Refining an antibody against a helix-turn-helix protein

The starting design is an antibody Fv, a pair of heavy and light variable domains, modelled against a small helix-turn-helix protein. The structures and binding effects described here may be plausible, but all are computed rather than measured.

Target sequence: MNEFPERLRRLRESRRPVRSMAVTSELIGLSHDALRRYERGEREPGLTELKLIANYYYVSLDDLCWDDGEQEHNL

Starting design: VH: QVQLQQSGPDVVRPGVSVKISCKGSGYSFTNSTMHWVKQSHAKSLEWIGVIFVYVDYTKYNQKFKGKAAITVDKSSSTAYLELARLTSEDSAIYYCASLGPPDYTIYWGQGTSVTVSS VL: DIVLTQSPATLSVTPGDSVSLSCRASQTIEELLHWYQQKSHESPRLLIKYANELNSGIPSRFSGSGSGTDFTLSINSVETEDFGMYFCQQIGDGQWTFGAGTKLELK

The two are predicted to dock like this:
Amino acid sequence: MNEFPERLRRLRESRRPVRSMAVTSELIGLSHDALRRYERGEREPGLTELKLIANYYYVSLDDLCWDDGEQEHNL
Amino acid sequence: QVQLQQSGPDVVRPGVSVKISCKGSGYSFTNSTMHWVKQSHAKSLEWIGVIFVYVDYTKYNQKFKGKAAITVDKSSSTAYLELARLTSEDSAIYYCASLGPPDYTIYWGQGTSVTVSS
Amino acid sequence: DIVLTQSPATLSVTPGDSVSLSCRASQTIEELLHWYQQKSHESPRLLIKYANELNSGIPSRFSGSGSGTDFTLSINSVETEDFGMYFCQQIGDGQWTFGAGTKLELK
């Protein structure tokens, strides 16, 4: 699972407390359903949305958009 | 430990503008959002708008477009609310409220009283 | 625009009573609702986050429930320091909306 949607889900579920997609979307500064769409692969964020996501999770855009050279095969 | 310190009260004449400051400390100001809220009576709270400091992006309540301008100075960790062409309807207490890392709890400033007198 | 309707407007009680305050949204807002207390000449104090999560430092006699459109703030065994105004706030779509408030006062 080297997909961006799965990375977003893992980031959200690694936070404590674990918050819903709706709450997390609002905390990031997105509409309440935007993060759900991104995590389900129904839509891709634009540049501003990527910056907001990176800011919230305290990650670089590289870390957000790329695996750390790891590729999961059929997982 | 999070503190939002607002500028002192203003008494001003109709037709002028006022600029209210809100200095944040004890948290990462740059990674936060800053909201402004008007309270014109003891129980009437109205959201004015927000700035997302990291991306320098503002959103306003439609009611306050043309009235309010929200800005920040990142180097001094200070947000500003400017109110233009004041009337008696602008007399109120104005609050800043911020959320950001690490806990994203909403913290409020002490409020700034603006009185528009003829 | 989302409208939050709080009821009752005023609630007169004796210390030791248990009370419930209502906040009703004009459309579903899921759990995106906060509760505040405001005493005279003070800034709002955050009590409950996301409908039911007690904020740090708030006494456990306060609790919140509900989701969607109907929300309740409960105070179990009111104390004298609890008198004041109570507001609900919705935080959906990057905008904030507040209810008109419920005044909790001594009977």

Antibody residues carry the prefix H: or L: and are numbered sequentially along each chain, not by an antibody numbering scheme. Residues without a prefix belong to the target.

The heavy chain covers the target helix bearing Lys51, Leu52 and Asn55. H:Asn31, in CDR-H1, hydrogen-bonds to Asn55, while H:Phe52, H:Tyr54 and H:Val55 of CDR-H2 lie along the helix. In CDR-H3, H:Pro101 meets Tyr58, and H:Tyr104 rests against Leu27 and Tyr56. The light chain faces Val23, Glu26 and the flanking loops. L:Leu32 and L:Tyr50 cover Val23, L:Glu31 hydrogen-bonds to Ser20, L:Glu53 forms a salt bridge with Arg19, and CDR-L3 hydrogen-bonds to Glu26 and His32. Each candidate is made from, and compared with, the best design so far, called the baseline.

The first candidate, H:Tyr54→Leu, is predicted to reduce binding sharply. The tyrosine lies against both Lys51 and Asn55, whereas leucine reaches only Asn55, and the side-chain hydrogen bond from H:Asn31 to Asn55 disappears. A broad ring may cover this helix face and steady the neighbouring bond better than a branched aliphatic group does. The baseline stays.

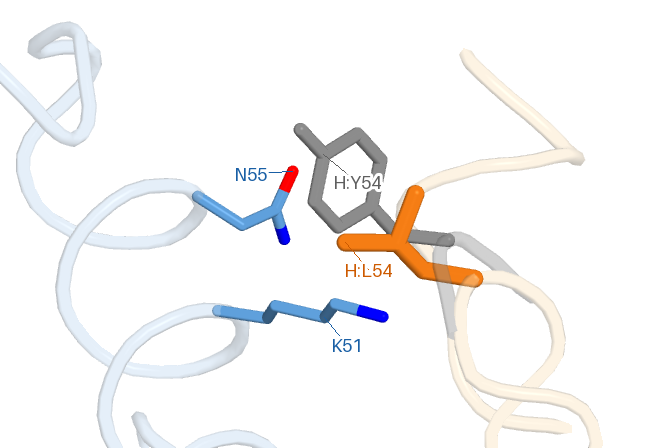
H:Tyr54→Leu beside Lys51 and Asn55, with the old side chain in gray, the new one in orange and target residues in blue. Here and below, any dashes link polar atoms that lie close in one sampled model; the text follows the consensus of the predictions, so the two can differ.

The L:Tyr50→Asn variant is predicted to bind less avidly than the baseline. This CDR-L2 tyrosine spans Arg19 and Val23, but asparagine keeps only Val23. Aromatic rings pair well with arginine, and a short amide is probably a poor substitute, even though L:Leu32 gains contact with Ala22. The edit is dropped.

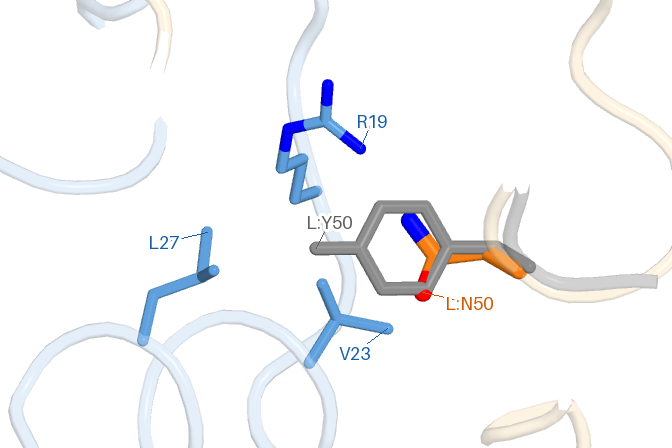
L:Tyr50→Asn with Arg19, Val23 and Leu27.

After L:Gly94→Ile, predicted binding is greatly reduced. The glycine backbone in CDR-L3 hydrogen-bonds to Glu26, while isoleucine merely grazes Gly29. The backbone bond from L:Asp93 to Glu26 goes too, and contacts gained elsewhere do not compensate. Glycine permits backbone angles that a β-branched residue resists, so the loop may no longer hold its shape. Glycine is kept.

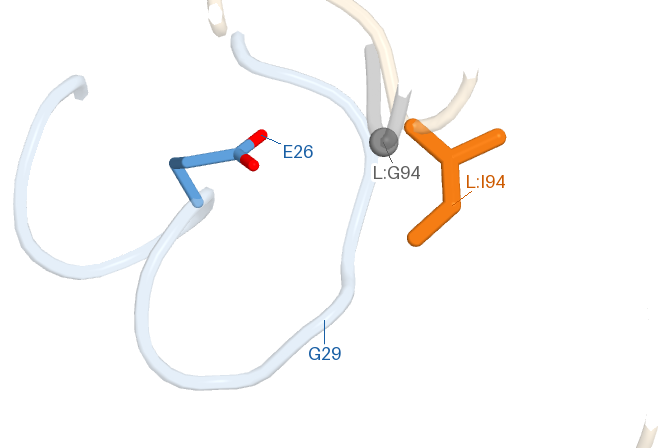
L:Gly94→Ile near Glu26 and Gly29.

With H:Tyr54→Leu + L:Tyr50→Met, computed affinity decreases. Here leucine touches both Lys51 and Asn55, yet H:Asn31 again loses its side-chain bond to Asn55. Methionine stays against Arg19 but trades Val23 for Leu27. H:Tyr104 gains a hydrogen bond to Tyr56, and L:Glu31 loses its bond to Ser20. The penalty is milder than for the leucine alone, so methionine may offset some of it in this shifted pose, but neither edit is retained.

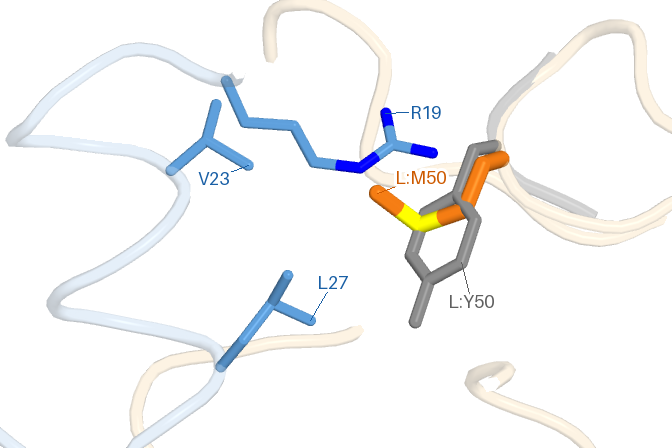
L:Tyr50→Met with Arg19, Val23 and Leu27, the old binder superimposed on the new pose.

For H:Val55→Tyr + L:Tyr50→Asn, the prediction is much weaker binding. In the baseline, the valine nestles against Lys51 and Leu52. The candidate cannot be placed reliably on the target, so its contacts are unknown. Since the asparagine alone costs less, the bulky tyrosine may add a problem of fit, although it is not tested by itself. Both edits are discarded.

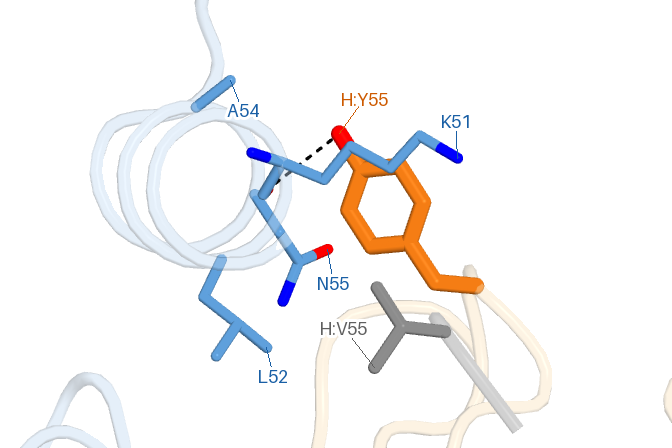
H:Val55→Tyr with Lys51, Leu52, Ala54 and Asn55.

The H:Tyr54→Ser + H:Tyr104→His variant is expected to bind less tightly than the baseline. Serine hydrogen-bonds to Asn55 but gives up the ring's packing, while histidine keeps tyrosine's contacts with Leu27 and Tyr56. H:Asn31 loses its hold on Asn55 altogether. The two edits cannot be separated, though that bonding has now suffered in every interpretable model lacking H:Tyr54. The baseline is unchanged.

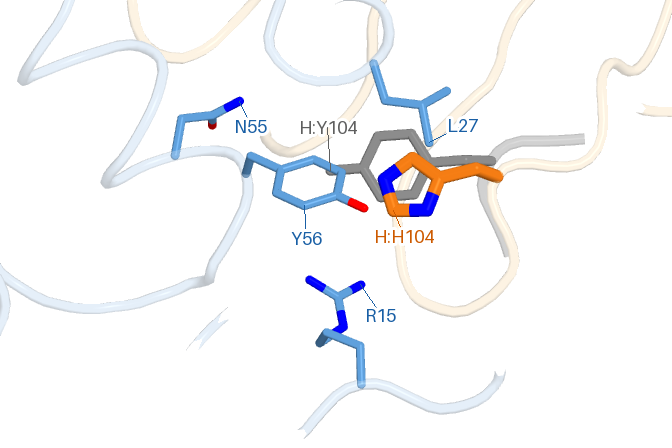
H:Tyr104→His among Arg15, Leu27, Asn55 and Tyr56.

Binding after L:Gly92→Asp is predicted to improve. This CDR-L3 glycine makes only slight contact with Glu26. Aspartate lies against His32 and hydrogen-bonds to both its backbone and its side chain, taking over that role from L:Asp93. L:Asp93 in turn forms a backbone-to-backbone bond with Leu30 and no longer sits close to the like charge of Glu26. The gain plausibly comes from a better-placed carboxylate and less repulsion. This candidate becomes the baseline.

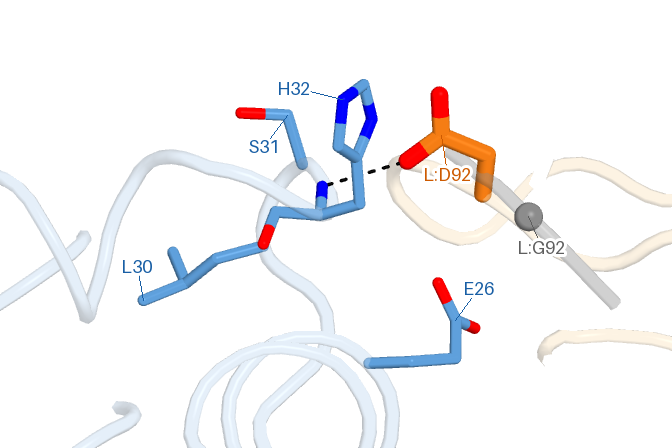
L:Gly92→Asp with Glu26, Leu30, Ser31 and His32.

With H:Asn31→Arg + L:Ile91→Ser, modelled affinity increases. Arginine preserves asparagine's bonds to Asn55, adds one to the backbone of that residue and lies against Tyr58, as suits a long side chain rich in hydrogen-bond donors. In CDR-L3, serine touches Glu26 as isoleucine did, and L:His34 now hydrogen-bonds to the glutamate, perhaps because the smaller residue leaves room. Either edit could account for the gain, and both pass into the new baseline.

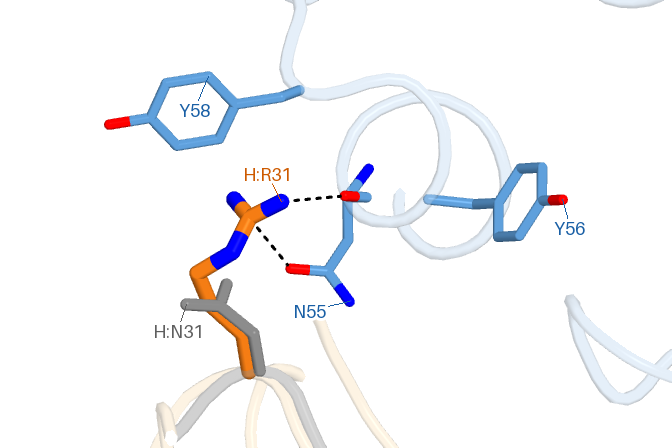
H:Asn31→Arg with Asn55, Tyr56 and Tyr58.

The candidate H:Tyr104→Ala is predicted to weaken binding severely. Tyrosine bridges Leu27 and Tyr56, but alanine touches only Leu27. The pose shifts, loosening H:Arg31 from Asn55 and parting H:Val55 from Leu52. The ring probably fills a hydrophobic space between two target helices and helps position the heavy chain, which a methyl group cannot do. Tyrosine stays.

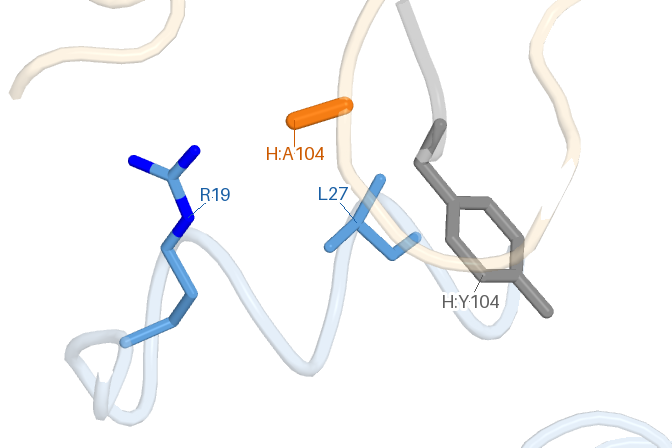
H:Tyr104→Ala with Arg19 and Leu27, the old binder superimposed on the new pose.

The L:Leu32→Val variant is expected to bind about as well as the baseline. Both side chains fit against Ala22, Val23 and Glu26 from CDR-L1, and nearby contacts change only modestly. This patch appears to accept either branched hydrophobic residue. With no clear gain, leucine remains.

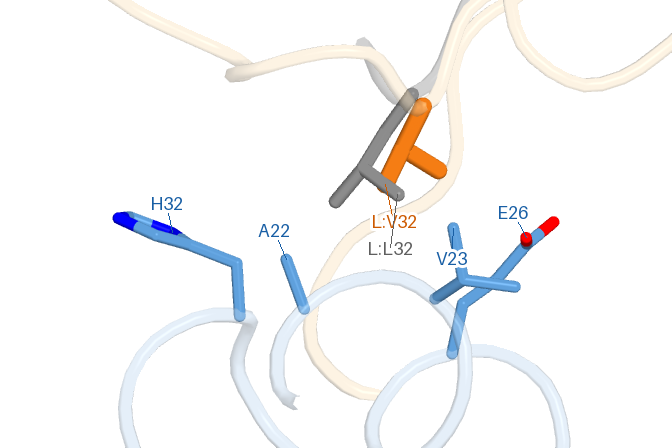
L:Leu32→Val with Ala22, Val23, Glu26 and His32.

After H:Ile106→Trp, predicted binding is reduced. The CDR-H3 isoleucine has no lasting contact with the target, whereas tryptophan reaches Glu26. However, L:His34 loses its hydrogen bond to that glutamate, and L:Leu32 leaves Ala22. The large ring may crowd a carboxylate that is better served by a polar partner. The edit is set aside.

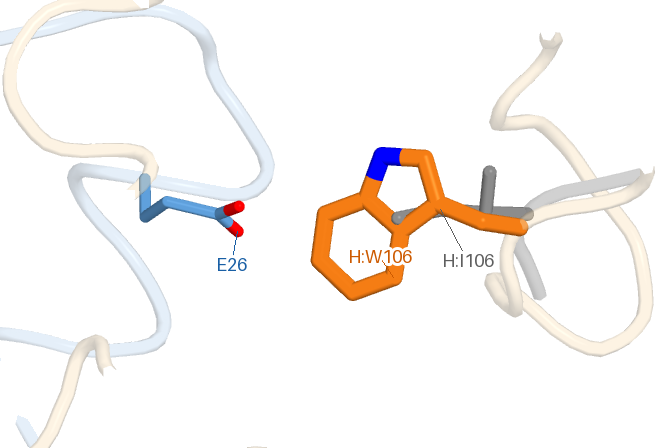
H:Ile106→Trp beside Glu26.

With H:Ser28→Asn + L:Glu30→Tyr, computed affinity is roughly maintained. In CDR-H1, asparagine just brushes Tyr58, where serine has no steady contact. In CDR-L1, tyrosine gives up glutamate's salt bridge with Arg36, instead leaning on Ala22 and His32 and hydrogen-bonding to Asp33. L:Gln90 gains a bond to the His32 side chain as L:Asp92 loses one. These exchanges seem to balance, and the baseline stands.

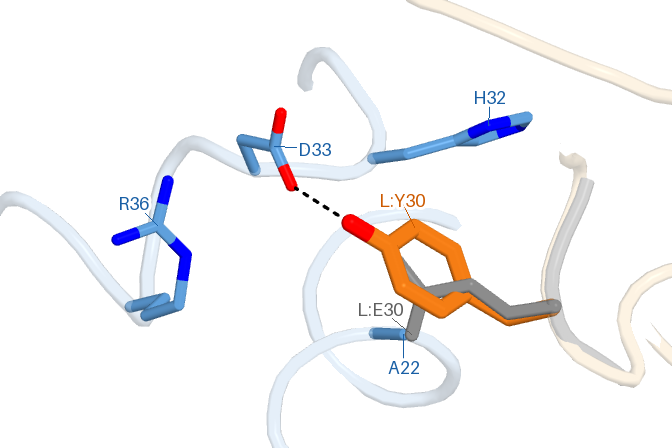
L:Glu30→Tyr with Ala22, His32, Asp33 and Arg36.

For L:Glu30→Tyr + L:Leu32→Val, the prediction is little change in binding. Tyrosine again exchanges Arg36 for Ala22, His32 and Asp33, while valine keeps leucine's contacts and adds His32. L:Asp92 once more loses its bond to the histidine side chain, with the backbone of L:Ser91 supplying another. As valine alone is about neutral, the tyrosine probably is too. Neither edit is adopted.

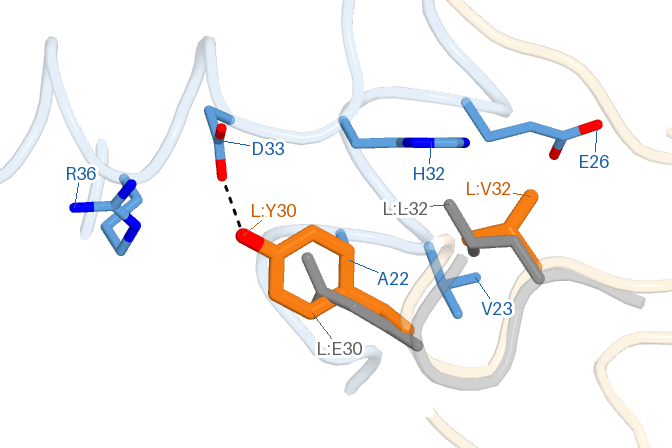
L:Glu30→Tyr + L:Leu32→Val with Ala22, Val23, Glu26, His32, Asp33 and Arg36.

The L:Leu32→Met variant is predicted to bind less avidly than the baseline. Methionine touches Ala22, Val23 and Glu26 just as leucine does, so its own contacts do not explain the result. Nearby, however, both L:His34 and L:Ser91 lose touch with Glu26. The longer, more flexible side chain may disturb an arrangement that leucine and valine leave intact. Leucine is kept.

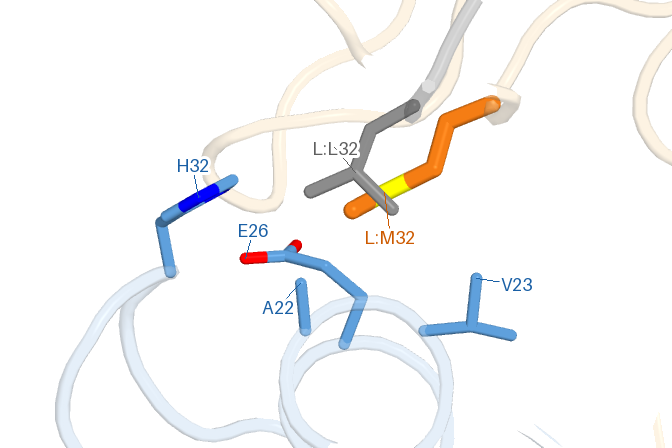
L:Leu32→Met with Ala22, Val23, Glu26 and His32.

Binding after L:Asp92→Ser is predicted to fall. Aspartate's grip on His32 dwindles to a hydrogen bond from the serine backbone, and L:Asp93 releases Leu30 and Ser31. L:Ser91 replaces L:His34 as a bonding partner for Glu26. Since glycine and serine both fare worse here, the carboxylate probably helps secure CDR-L3 along the target loop. Aspartate remains.

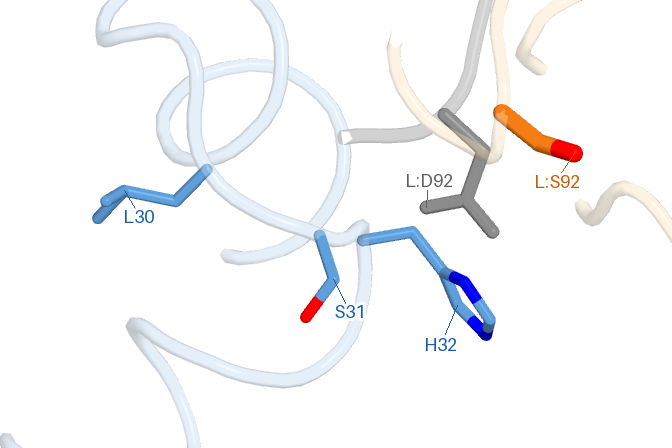
L:Asp92→Ser with Leu30, Ser31 and His32.

With L:Asp93→Tyr, modelled affinity decreases. Tyrosine keeps the backbone bond to Leu30 and the contact with Ser31, and it adds packing against Leu30 and a hydrogen bond to Glu49. The contacts offer no explanation for the decline, a reminder that a larger footprint need not mean a better design. The edit is not carried forward.

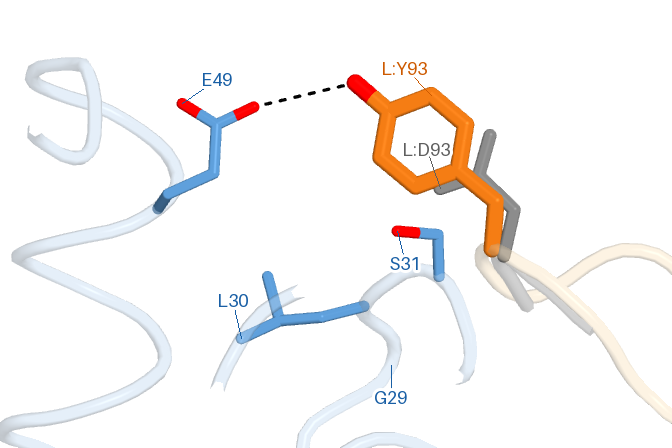
L:Asp93→Tyr with Gly29, Leu30, Ser31 and Glu49.

The candidate H:Arg31→Tyr is predicted to reduce binding. Tyrosine retains the contact with Tyr58 but none of arginine's hydrogen bonds to Asn55, and across the interface L:His34 loses Glu26. An aromatic contact alone seems unable to replace the bonding that both asparagine and arginine provide. The baseline stays.

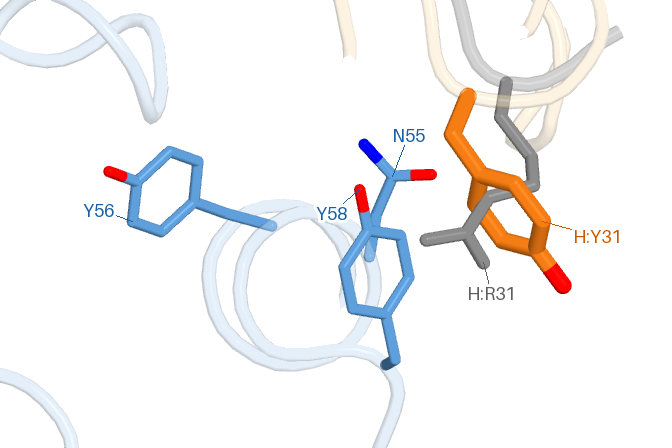
H:Arg31→Tyr with Asn55, Tyr56 and Tyr58.

The best design overall therefore carries H:Asn31→Arg + L:Ile91→Ser + L:Gly92→Asp. It is predicted to bind better than the starting design, and its interface is modelled with confidence.

Final design: VH: QVQLQQSGPDVVRPGVSVKISCKGSGYSFTRSTMHWVKQSHAKSLEWIGVIFVYVDYTKYNQKFKGKAAITVDKSSSTAYLELARLTSEDSAIYYCASLGPPDYTIYWGQGTSVTVSS VL: DIVLTQSPATLSVTPGDSVSLSCRASQTIEELLHWYQQKSHESPRLLIKYANELNSGIPSRFSGSGSGTDFTLSINSVETEDFGMYFCQQSDDGQWTFGAGTKLELK

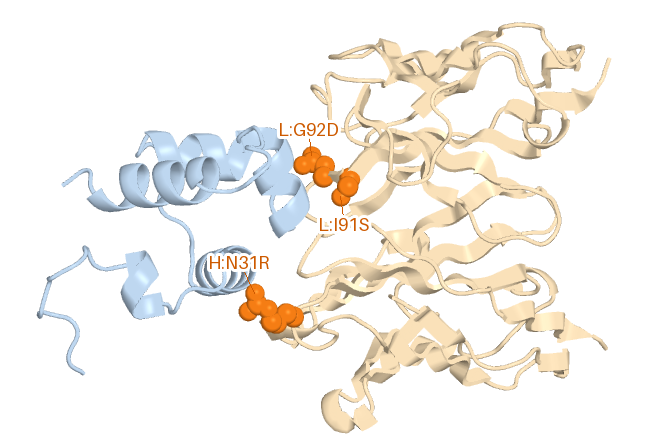
The final complex, with the target in pale blue, the binder in pale orange and the side chains that differ from the start as orange spheres.

Against this target, the predictions favor hydrogen bonds at both ends of the interface with aromatic packing between them. At one end, Asn55 calls for a versatile hydrogen-bonding side chain such as H:Arg31, with H:Tyr54 alongside. At the other, the loop from Leu30 to His32 suits the carboxylate of L:Asp92 and the backbone of L:Asp93. In between, the models prefer H:Tyr104 across Leu27 and Tyr56, L:Tyr50 across Arg19 and Val23, and leucine or valine at L:32. Glu26 appears best served by a polar partner, L:His34, with the small L:Ser91 nearby. L:30 is more permissive, taking glutamate or tyrosine about equally well.

The predictions disfavor shrinking the interface tyrosines, replacing L:Gly94 with a bulky branched residue, and placing tryptophan at H:106 or methionine at L:32, beside Glu26. They also go against tyrosine at H:31 or L:93 and, less certainly, at H:55. In these models, a new contact seldom pays when it displaces an established hydrogen bond to Asn55 or Glu26.